Side-chain swaps in a nanobody modelled against FlhB

The starting design was a nanobody that sat against a mostly helical surface of the flagellar biosynthesis protein FlhB from Bdellovibrionales, possibly a single domain of it. All structures and binding outcomes here were computed by a model, and none was measured experimentally.

Target sequence: MMNYGNEHINQLVLELSKSNPNVEIVKSKTEILGIPFNPDIIILMSDVLVYLSELSKQKSPLKEKSV

Starting nanobody: EVQLQASGGGFVQPGGSLRLSCAASGATSGIGASGWFRQAPGKEREFVSAIIFRNGAQHYYADSVKGRFTISRDNSKNTVYLQMNSLRAEDTATYYCAWLGRLPSGSKKDYWGQGTQVTVSS

Co-folded model of the target and the binder:
């Protein structure tokens, strides 16, 4: 495991990837991650993927490159 | 403003392979991810695969396709691919590609292709 801090987001993606996602698991993970829940699973998956793409960008928002 | 062209579907025997393409044109700034979704007749649309756009791109797969499907991107062509191997009858569906991101305003904006048919049958 290269990044244990992403376990909740990976578990959310995994659950959303099932043909019959468990809604209680999905709700629990969105609450933990601070992602607004959406009952449309396809829209929620899209939101999660955008969140992931932005998390990667924002993980280095402050680089001390003043010089 | 972004237009998607999905292609590569067709008829194939069980065990065969197909490669889907999703080419984007137009203003793609603000797009952070792309993915494939599918819908079989009488079923809800479901997630298939996604790729996050950045160095060391992260790849995601539905459990039903892991080990058989591979998502990839060619940045120079603004194109995402889905290589589908070891195809099964249950993979029969219309496959939709999506490019997912935000407008400069910060509002989420998703772009969807028209879909391409994949039929796996003897």
């Amino acid at each position: 495991m290269m990044n244990y801090g992403n376990e909740h987001i990976n578990q959310l993606v995994l659950e959303l990837s099932k043909s019959n996602p468990n809604v209680e698991i999905v709700k629990s993970k969105t609450e933990i991650l601070g992602i607004p829940f959406n009952p449309d699973i396809i829209i929620l998956m899209s939101d999660v993927l955008v969140y992931l793409s932005e998390l990667s960008k924002q993980k280095s928002p402050l680089k001390e490159k003043s010089v | 403003e972004v237009q998607l062209q999905a292609s590569g579907g067709g008829f194939v025997q069980p065990g065969g392979s197909l490669r889907l393409s999703c080419a984007a044109s137009g203003a793609t700034s603000g797009i952070g991810a792309s993915g494939w979704f599918r819908q079989a007749p009488g079923k809800e649309r479901e997630f298939v695969s996604a790729i996050i756009f950045r160095n060391g791109a992260q790849h995601y797969y539905a459990d039903s396709v892991k080990g058989r499907f591979t998502i990839s991107r060619d940045n120079s062509k603004n194109t995402v691919y889905l290589q589908m191997n070891s195809l099964r009858a249950e993979d029969t569906a219309t496959y939709y590609c999506a490019w997912l991101g935000r407008l400069p305003s910060g509002s989420k904006k998703d772009y969807w292709g028209q879909g391409t048919q994949v039929t796996v049958s003897s």

Residues are numbered sequentially along each chain, not by an antibody scheme. In the binder's framework, Phe37, Arg45 and Trp112 lay against target Ile42, Phe47 against target Ser17 and Met45, and Tyr60 against target Val13 and Leu52. Binder Ala33 (CDR1), Ala50 and Ile52 (CDR2) and Leu100 (CDR3) surrounded target Leu49. CDR3 also supplied salt bridges, from Arg102 to target Glu54 and from Lys108 to target Asp47, while its Lys108 and Asp110 hydrogen-bonded to target Ser46. Each round altered the binder in the best design so far and was judged against that design.

Round 1 tested R54G/K108R, which ranked higher and became the best design so far. In CDR2, glycine gave up most of the contact Arg54 had made with target Ser56. Binder Arg108 kept the salt bridge to target Asp47 and the packing on Ser46 and Val50, although the hydrogen bonds from binder positions 108 and 110 to Ser46 disappeared. Arginine's broad charged group may suit this acidic spot, but the contacts did not explain the gain, and neither swap was tested alone.

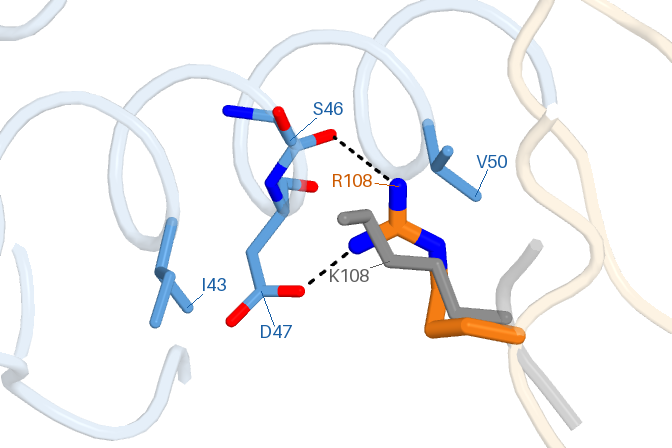
K108R near target Ile43, Ser46, Asp47 and Val50, with the old side chain in gray, the new one in orange and target residues in blue. The close-ups each come from a single predicted structure, whose polar contacts are dashed; the text goes by what most predictions agree on, which may be fewer bonds.

With A33E/G56Y in round 2, the modelled interface deteriorated sharply. Binder Glu33 left target Leu49, where alanine had packed, and hydrogen-bonded to target Ser53. Binder Tyr56, like the glycine before it, found no stable partner, and binder Asp63 lost its backbone hydrogen bond with target Ser17. A charged group was probably a poor replacement for a methyl beside a leucine.

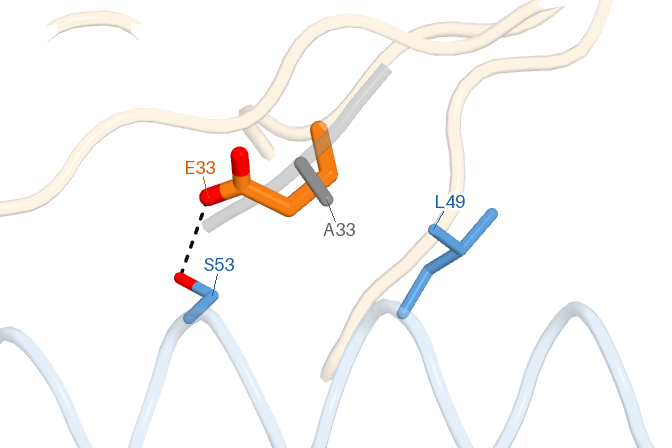
A33E with target Leu49 and Ser53.

Round 3, I52S/G101F, came out far behind in the prediction. The model could not place the binder reliably, so the new contacts were unknown. Binder Ile52 had covered target Leu49, Leu52 and Ser53, whereas Gly101 in CDR3 had only grazed target Val50. A small polar serine would be expected to leave that largely hydrophobic patch poorly covered.

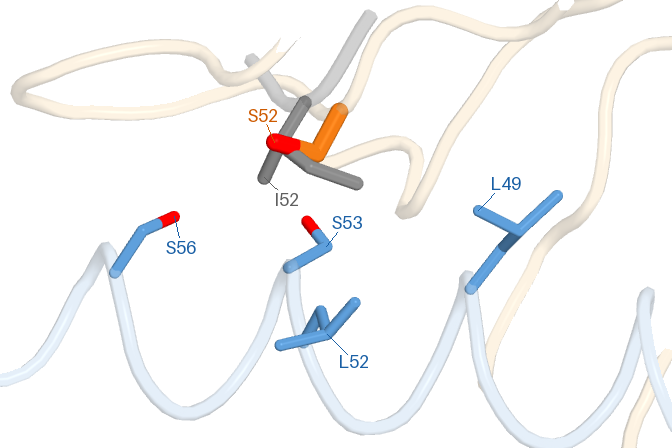
I52S with target Leu49, Leu52, Ser53 and Ser56.

In round 4, G54S/L100V/R102K ranked lower. Binder Ser54 stayed as peripheral as glycine. The shorter Val100 still reached target Leu49 but traded target Ser46 for Val50, and binder Ile52 slipped off Leu49. Binder Lys102 lay against target Val50 and Glu54 without forming arginine's salt bridge. These chemically conservative changes may have cost both packing and charge pairing.

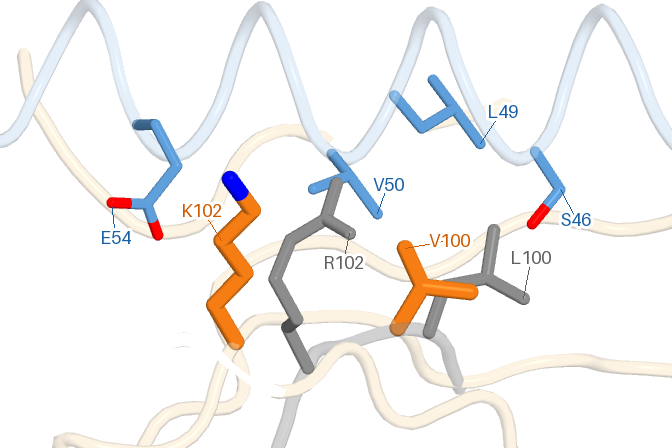
L100V and R102K with target Ser46, Leu49, Val50 and Glu54.

G32P/I52L/R108K, in round 5, was predicted to diminish binding greatly. In CDR1, Pro32 gained packing on target Val50 and Ser53 and a backbone hydrogen bond to the latter, but neighbouring Ala33 lost target Leu49. Binder Leu52 kept target Leu49 and Leu52 but not Ser53. Binder Lys108 retained the bridge to target Asp47 and hydrogen-bonded to Ser46 and the Ile43 backbone. The added bonds may not have repaid the disturbed packing around Leu49.

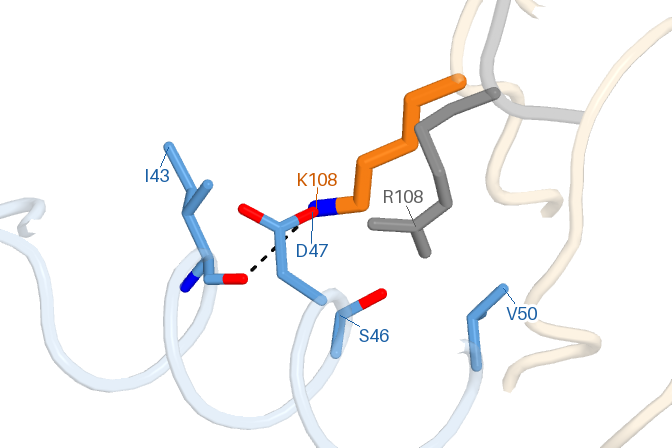
R108K with target Ile43, Ser46, Asp47 and Val50.

Round 6 introduced A33S/A50G/G101F and ranked much lower. Binder Ser33 stayed on target Leu49 and added a hydrogen bond to its backbone, but Gly50, lacking alanine's methyl, scarcely reached that residue. Binder Phe101 made no lasting contact. A thinner, more polar lining around the target leucine was a plausible cause.

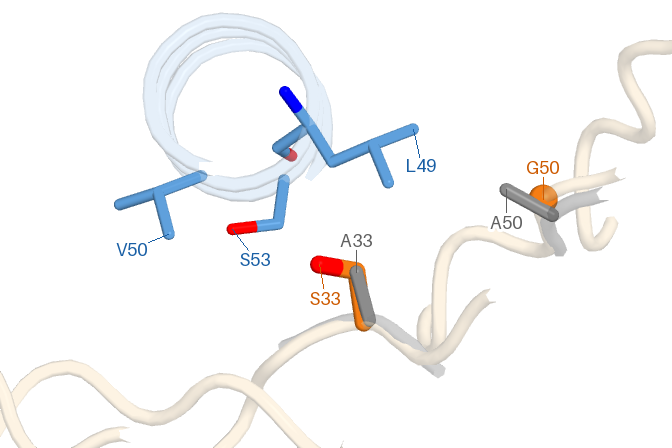
A33S and A50G with target Leu49, Val50 and Ser53.

The L100G/R108W pair of round 7 also fell far behind in the prediction, and no dependable pose emerged. Glycine removed the binder side chain that had rested on target Ser46 and Leu49, while tryptophan put a bulky neutral ring where arginine had paired with target Asp47. Either loss could have unseated CDR3.

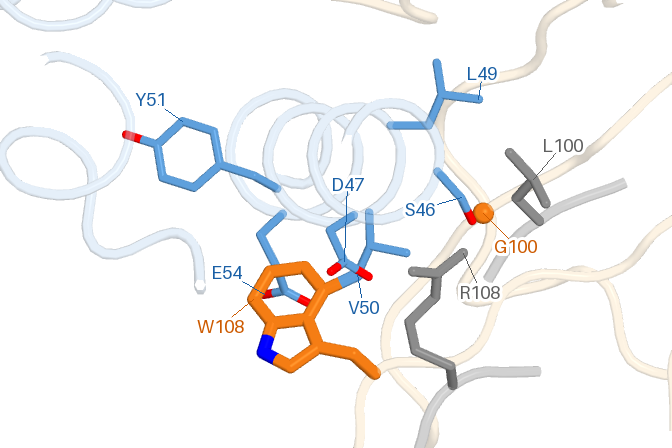
R108W and L100G with target Ser46, Asp47, Leu49, Val50, Tyr51 and Glu54.

Round 8 combined I52V/L100M/G101F, and the modelled interface improved, making this the best design so far. Binder Val52 kept isoleucine's contacts with target Leu49, Leu52 and Ser53, and Met100 kept leucine's with target Ser46 and Leu49. Binder Phe101 only brushed target Val50. Elsewhere, the backbones of binder Gly32 and Phe53 gained hydrogen bonds to target Ser53, and Arg108 gained one to target Ser46. Binder Arg102 lost its packing but kept its salt bridge. A smaller valine and a flexible methionine may have let the loops settle closer, though no swap could be credited individually. Phe101 was evidently tolerable here, despite its presence in rounds 3 and 6.

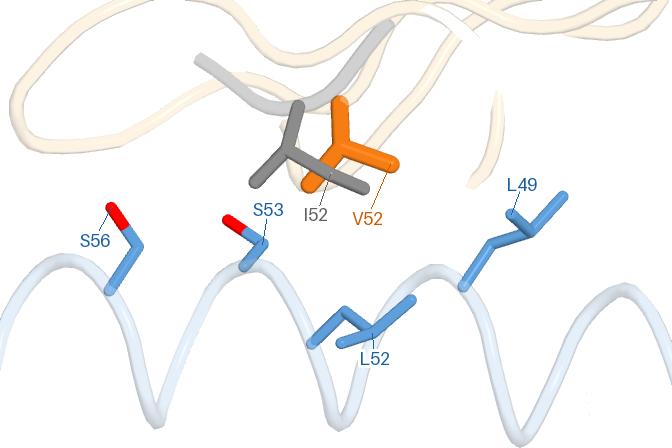
I52V with target Leu49, Leu52, Ser53 and Ser56.

In round 9, V52F/F53Y/D110Q ranked far lower, leaving the binder's position uncertain. Binder Val52 had fitted against target Leu49, Leu52 and Ser53, where a phenyl ring may have been too large. The other swaps altered binder Phe53, whose backbone had bonded to target Ser53, and Asp110, which had bonded to target Ser46.

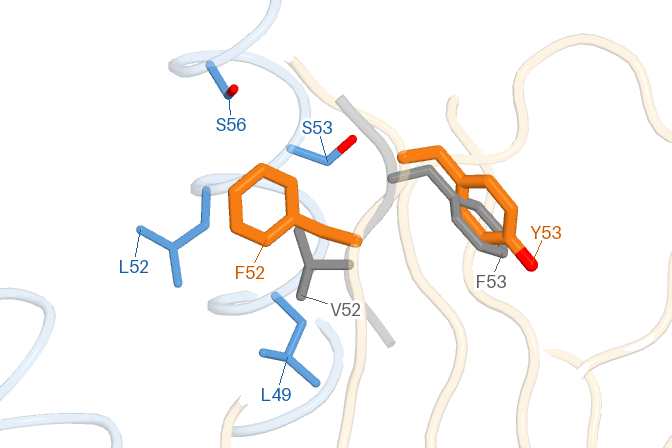
V52F and F53Y with target Leu49, Leu52, Ser53 and Ser56.

A large drop in binding was predicted for N55D/M100L in round 10. In CDR2, Asn55 had made a backbone hydrogen bond to target Ser56 and rested on Ser60, and aspartate did neither. Binder Leu100 covered target Ser46, Leu49 and Val50, yet binder Val52 lost Leu49, and Arg108 and Asp110 lost hydrogen bonds to Ser46. Leucine had served in earlier designs, so any penalty from it probably depended on its neighbours.

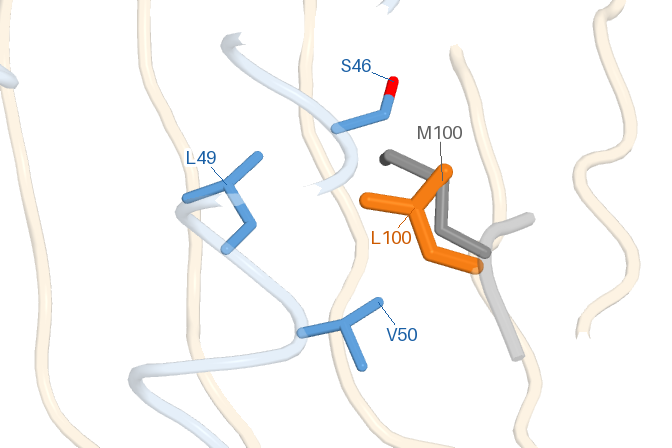
M100L with target Ser46, Leu49 and Val50.

Round 11, G56L/M100D, ranked much lower. The pose shifted, and binder Asp100 abandoned target Ser46 and Leu49. Binder Leu56 found new packing on target Leu55 and Ser56, and Phe101 moved onto target Leu49. However, binder Val52 lost target Leu49 and Ser53, Phe53 lost its backbone bond, and Arg102 approached the similarly charged target Lys57. The rearrangement was consistent with the cost of burying a carboxylate against a leucine.

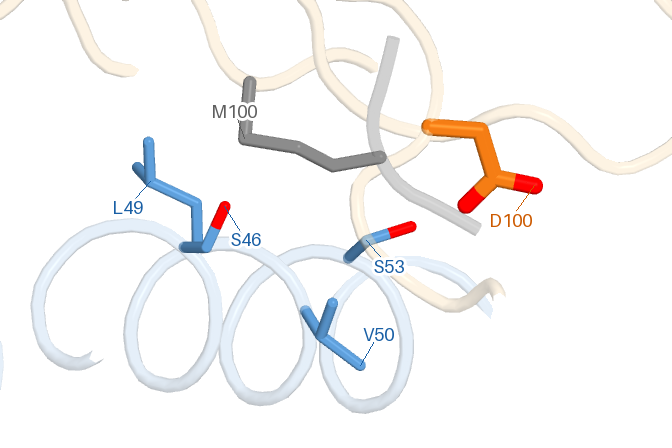
M100D with target Ser46, Leu49, Val50 and Ser53.

The modelled interface deteriorated markedly with G32E/N55A/R108Y in round 12. Binder Glu32 kept glycine's backbone bond to target Ser53 and added a salt bridge to target Lys57, but also lay near the negative target Glu54. Binder Ala55 held its backbone bond while losing target Ser60. Binder Tyr108 retained only the packing on target Val50, giving up the bonds to Ser46 and Asp47. Binder Asp110 now sat close to Asp47, suggesting that arginine had also offset repulsion between these acids.

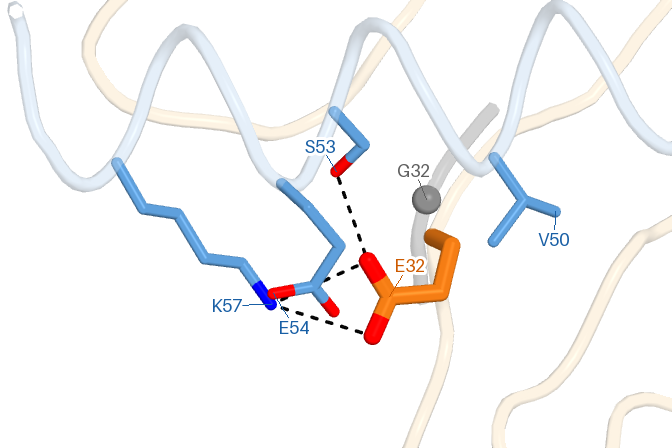
G32E with target Val50, Ser53, Glu54 and Lys57.

Round 13 tested G32I/R108N/D110S, which came out far behind in the prediction and yielded no trustworthy pose. Binder Arg108 and Asp110 had both hydrogen-bonded to target Ser46, and their shorter, neutral replacements may have been unable to hold it. Isoleucine also added bulk where binder Gly32 had approached target Ser53.

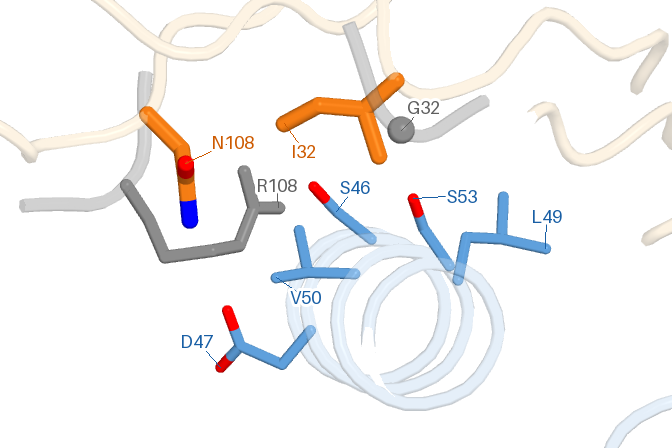
R108N and G32I with target Ser46, Asp47, Leu49, Val50 and Ser53.

In round 14, N55M/R108N ranked lower. Binder Met55 lost asparagine's backbone bond and merely skimmed target Ser56 and Lys59. Binder Asn108 kept target Val50 and replaced the Asp47 salt bridge with a hydrogen bond, but no longer bonded to Ser46. Binder Arg102 lost its bridge to target Glu54. The fall was milder than in round 13, so Asn108 alone was unlikely to account for that earlier result.

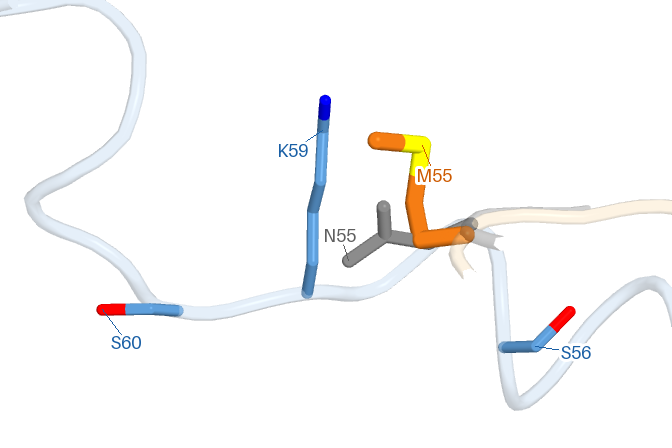
N55M with target Ser56, Lys59 and Ser60.

A33V/F53H/G54S, in round 15, was predicted to diminish binding severely, and the model gave no reliable arrangement. Binder Ala33 had touched target Leu49, Phe53 had bonded through its backbone to target Ser53, and Gly54 had lain lightly against target Ser53, Ser56 and Lys57. Larger side chains at binder positions 33 and 54 may have crowded this close approach.

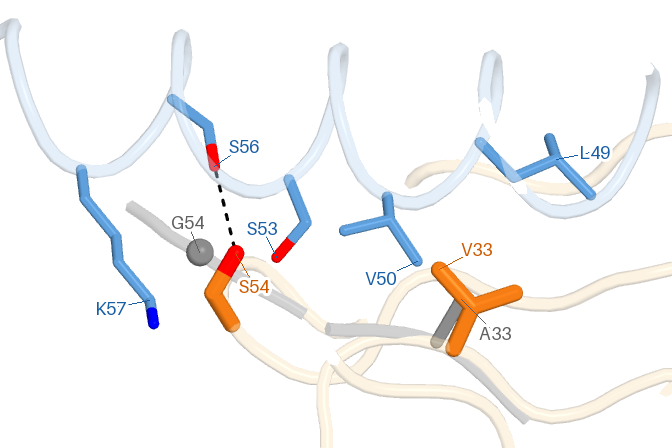
A33V and G54S with target Leu49, Val50, Ser53, Ser56 and Lys57.

Round 16, G32R/R102Q/R108M, ranked far lower. Binder Arg32 mirrored the earlier glutamate, forming a salt bridge to target Glu54 while lying near the like-charged Lys57. Binder Gln102 lost the bridge to Glu54, and Met108 packed on target Ser46 and Val50 without arginine's polar bonds. The new charge pair apparently did not compensate for those removed from CDR3.

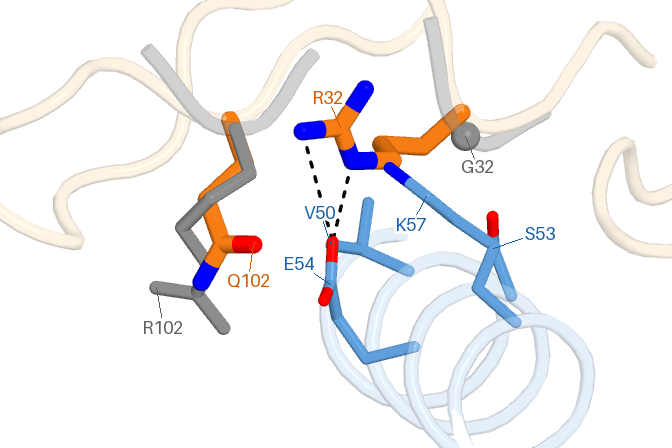
G32R and R102Q with target Val50, Ser53, Glu54 and Lys57.

With A50G/R108L in round 17, the modelled interface deteriorated greatly. Binder Gly50 again all but lost target Leu49. Binder Leu108 lay against target Ser46, Asp47 and Val50 but could supply neither side-chain hydrogen bonds nor charge. Binder Arg102 picked up a salt bridge to Asp47, which did not rescue the design.

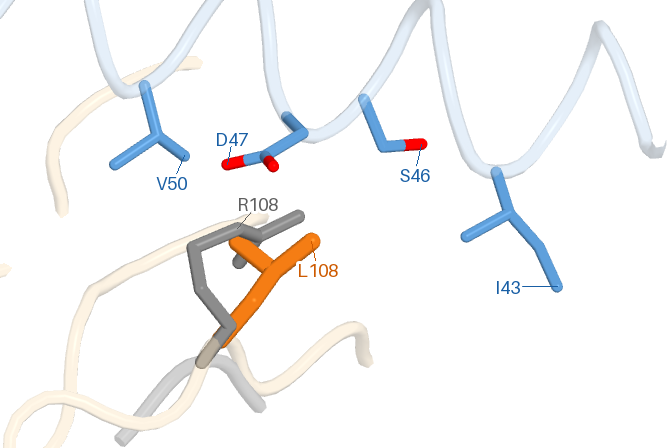
R108L with target Ile43, Ser46, Asp47 and Val50.

The best design overall came from round 8 and carried I52V/R54G/L100M/G101F/K108R. It ranked higher than the start, and the model was moderately confident of its interface.

Final nanobody: EVQLQASGGGFVQPGGSLRLSCAASGATSGIGASGWFRQAPGKEREFVSAIVFGNGAQHYYADSVKGRFTISRDNSKNTVYLQMNSLRAEDTATYYCAWMFRLPSGSRKDYWGQGTQVTVSS

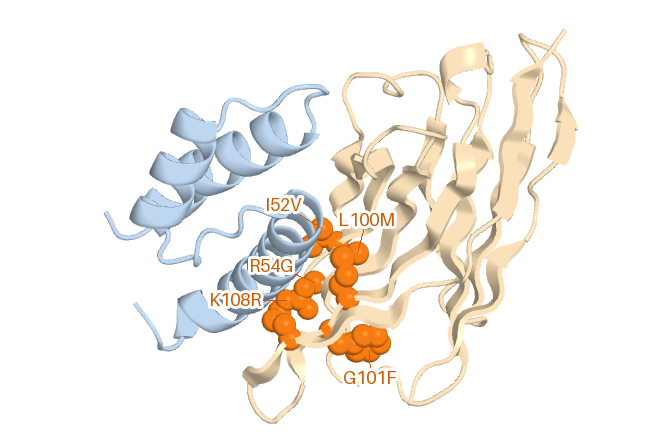
The whole final complex, with the target in pale blue, the binder in pale orange and side chains that differ from the start as orange spheres.

Because swaps were always grouped, the preferences at individual positions remained inferences. The predictions favored a snug nonpolar lining around target Leu49: alanine at binder positions 33 and 50, a modest branched side chain such as valine at 52, and methionine at 100. This lining sat beside framework contacts with target Val13, Ser17, Ile42, Met45 and Leu52, made by binder residues that were never varied. The predictions also favored arginine at binder 108 for target Asp47 and Ser46, supported by binder Asp110, and arginine at 102 for target Glu54. Binder Gly32, Phe53 and Asn55 completed the interface with backbone bonds to target Ser53 and Ser56. The changes to avoid, on this computed evidence, were charges, cavities or excess bulk around target Leu49, neutral replacements for the CDR3 arginines, and side chains at binder 32, where either charge met a like charge on the target.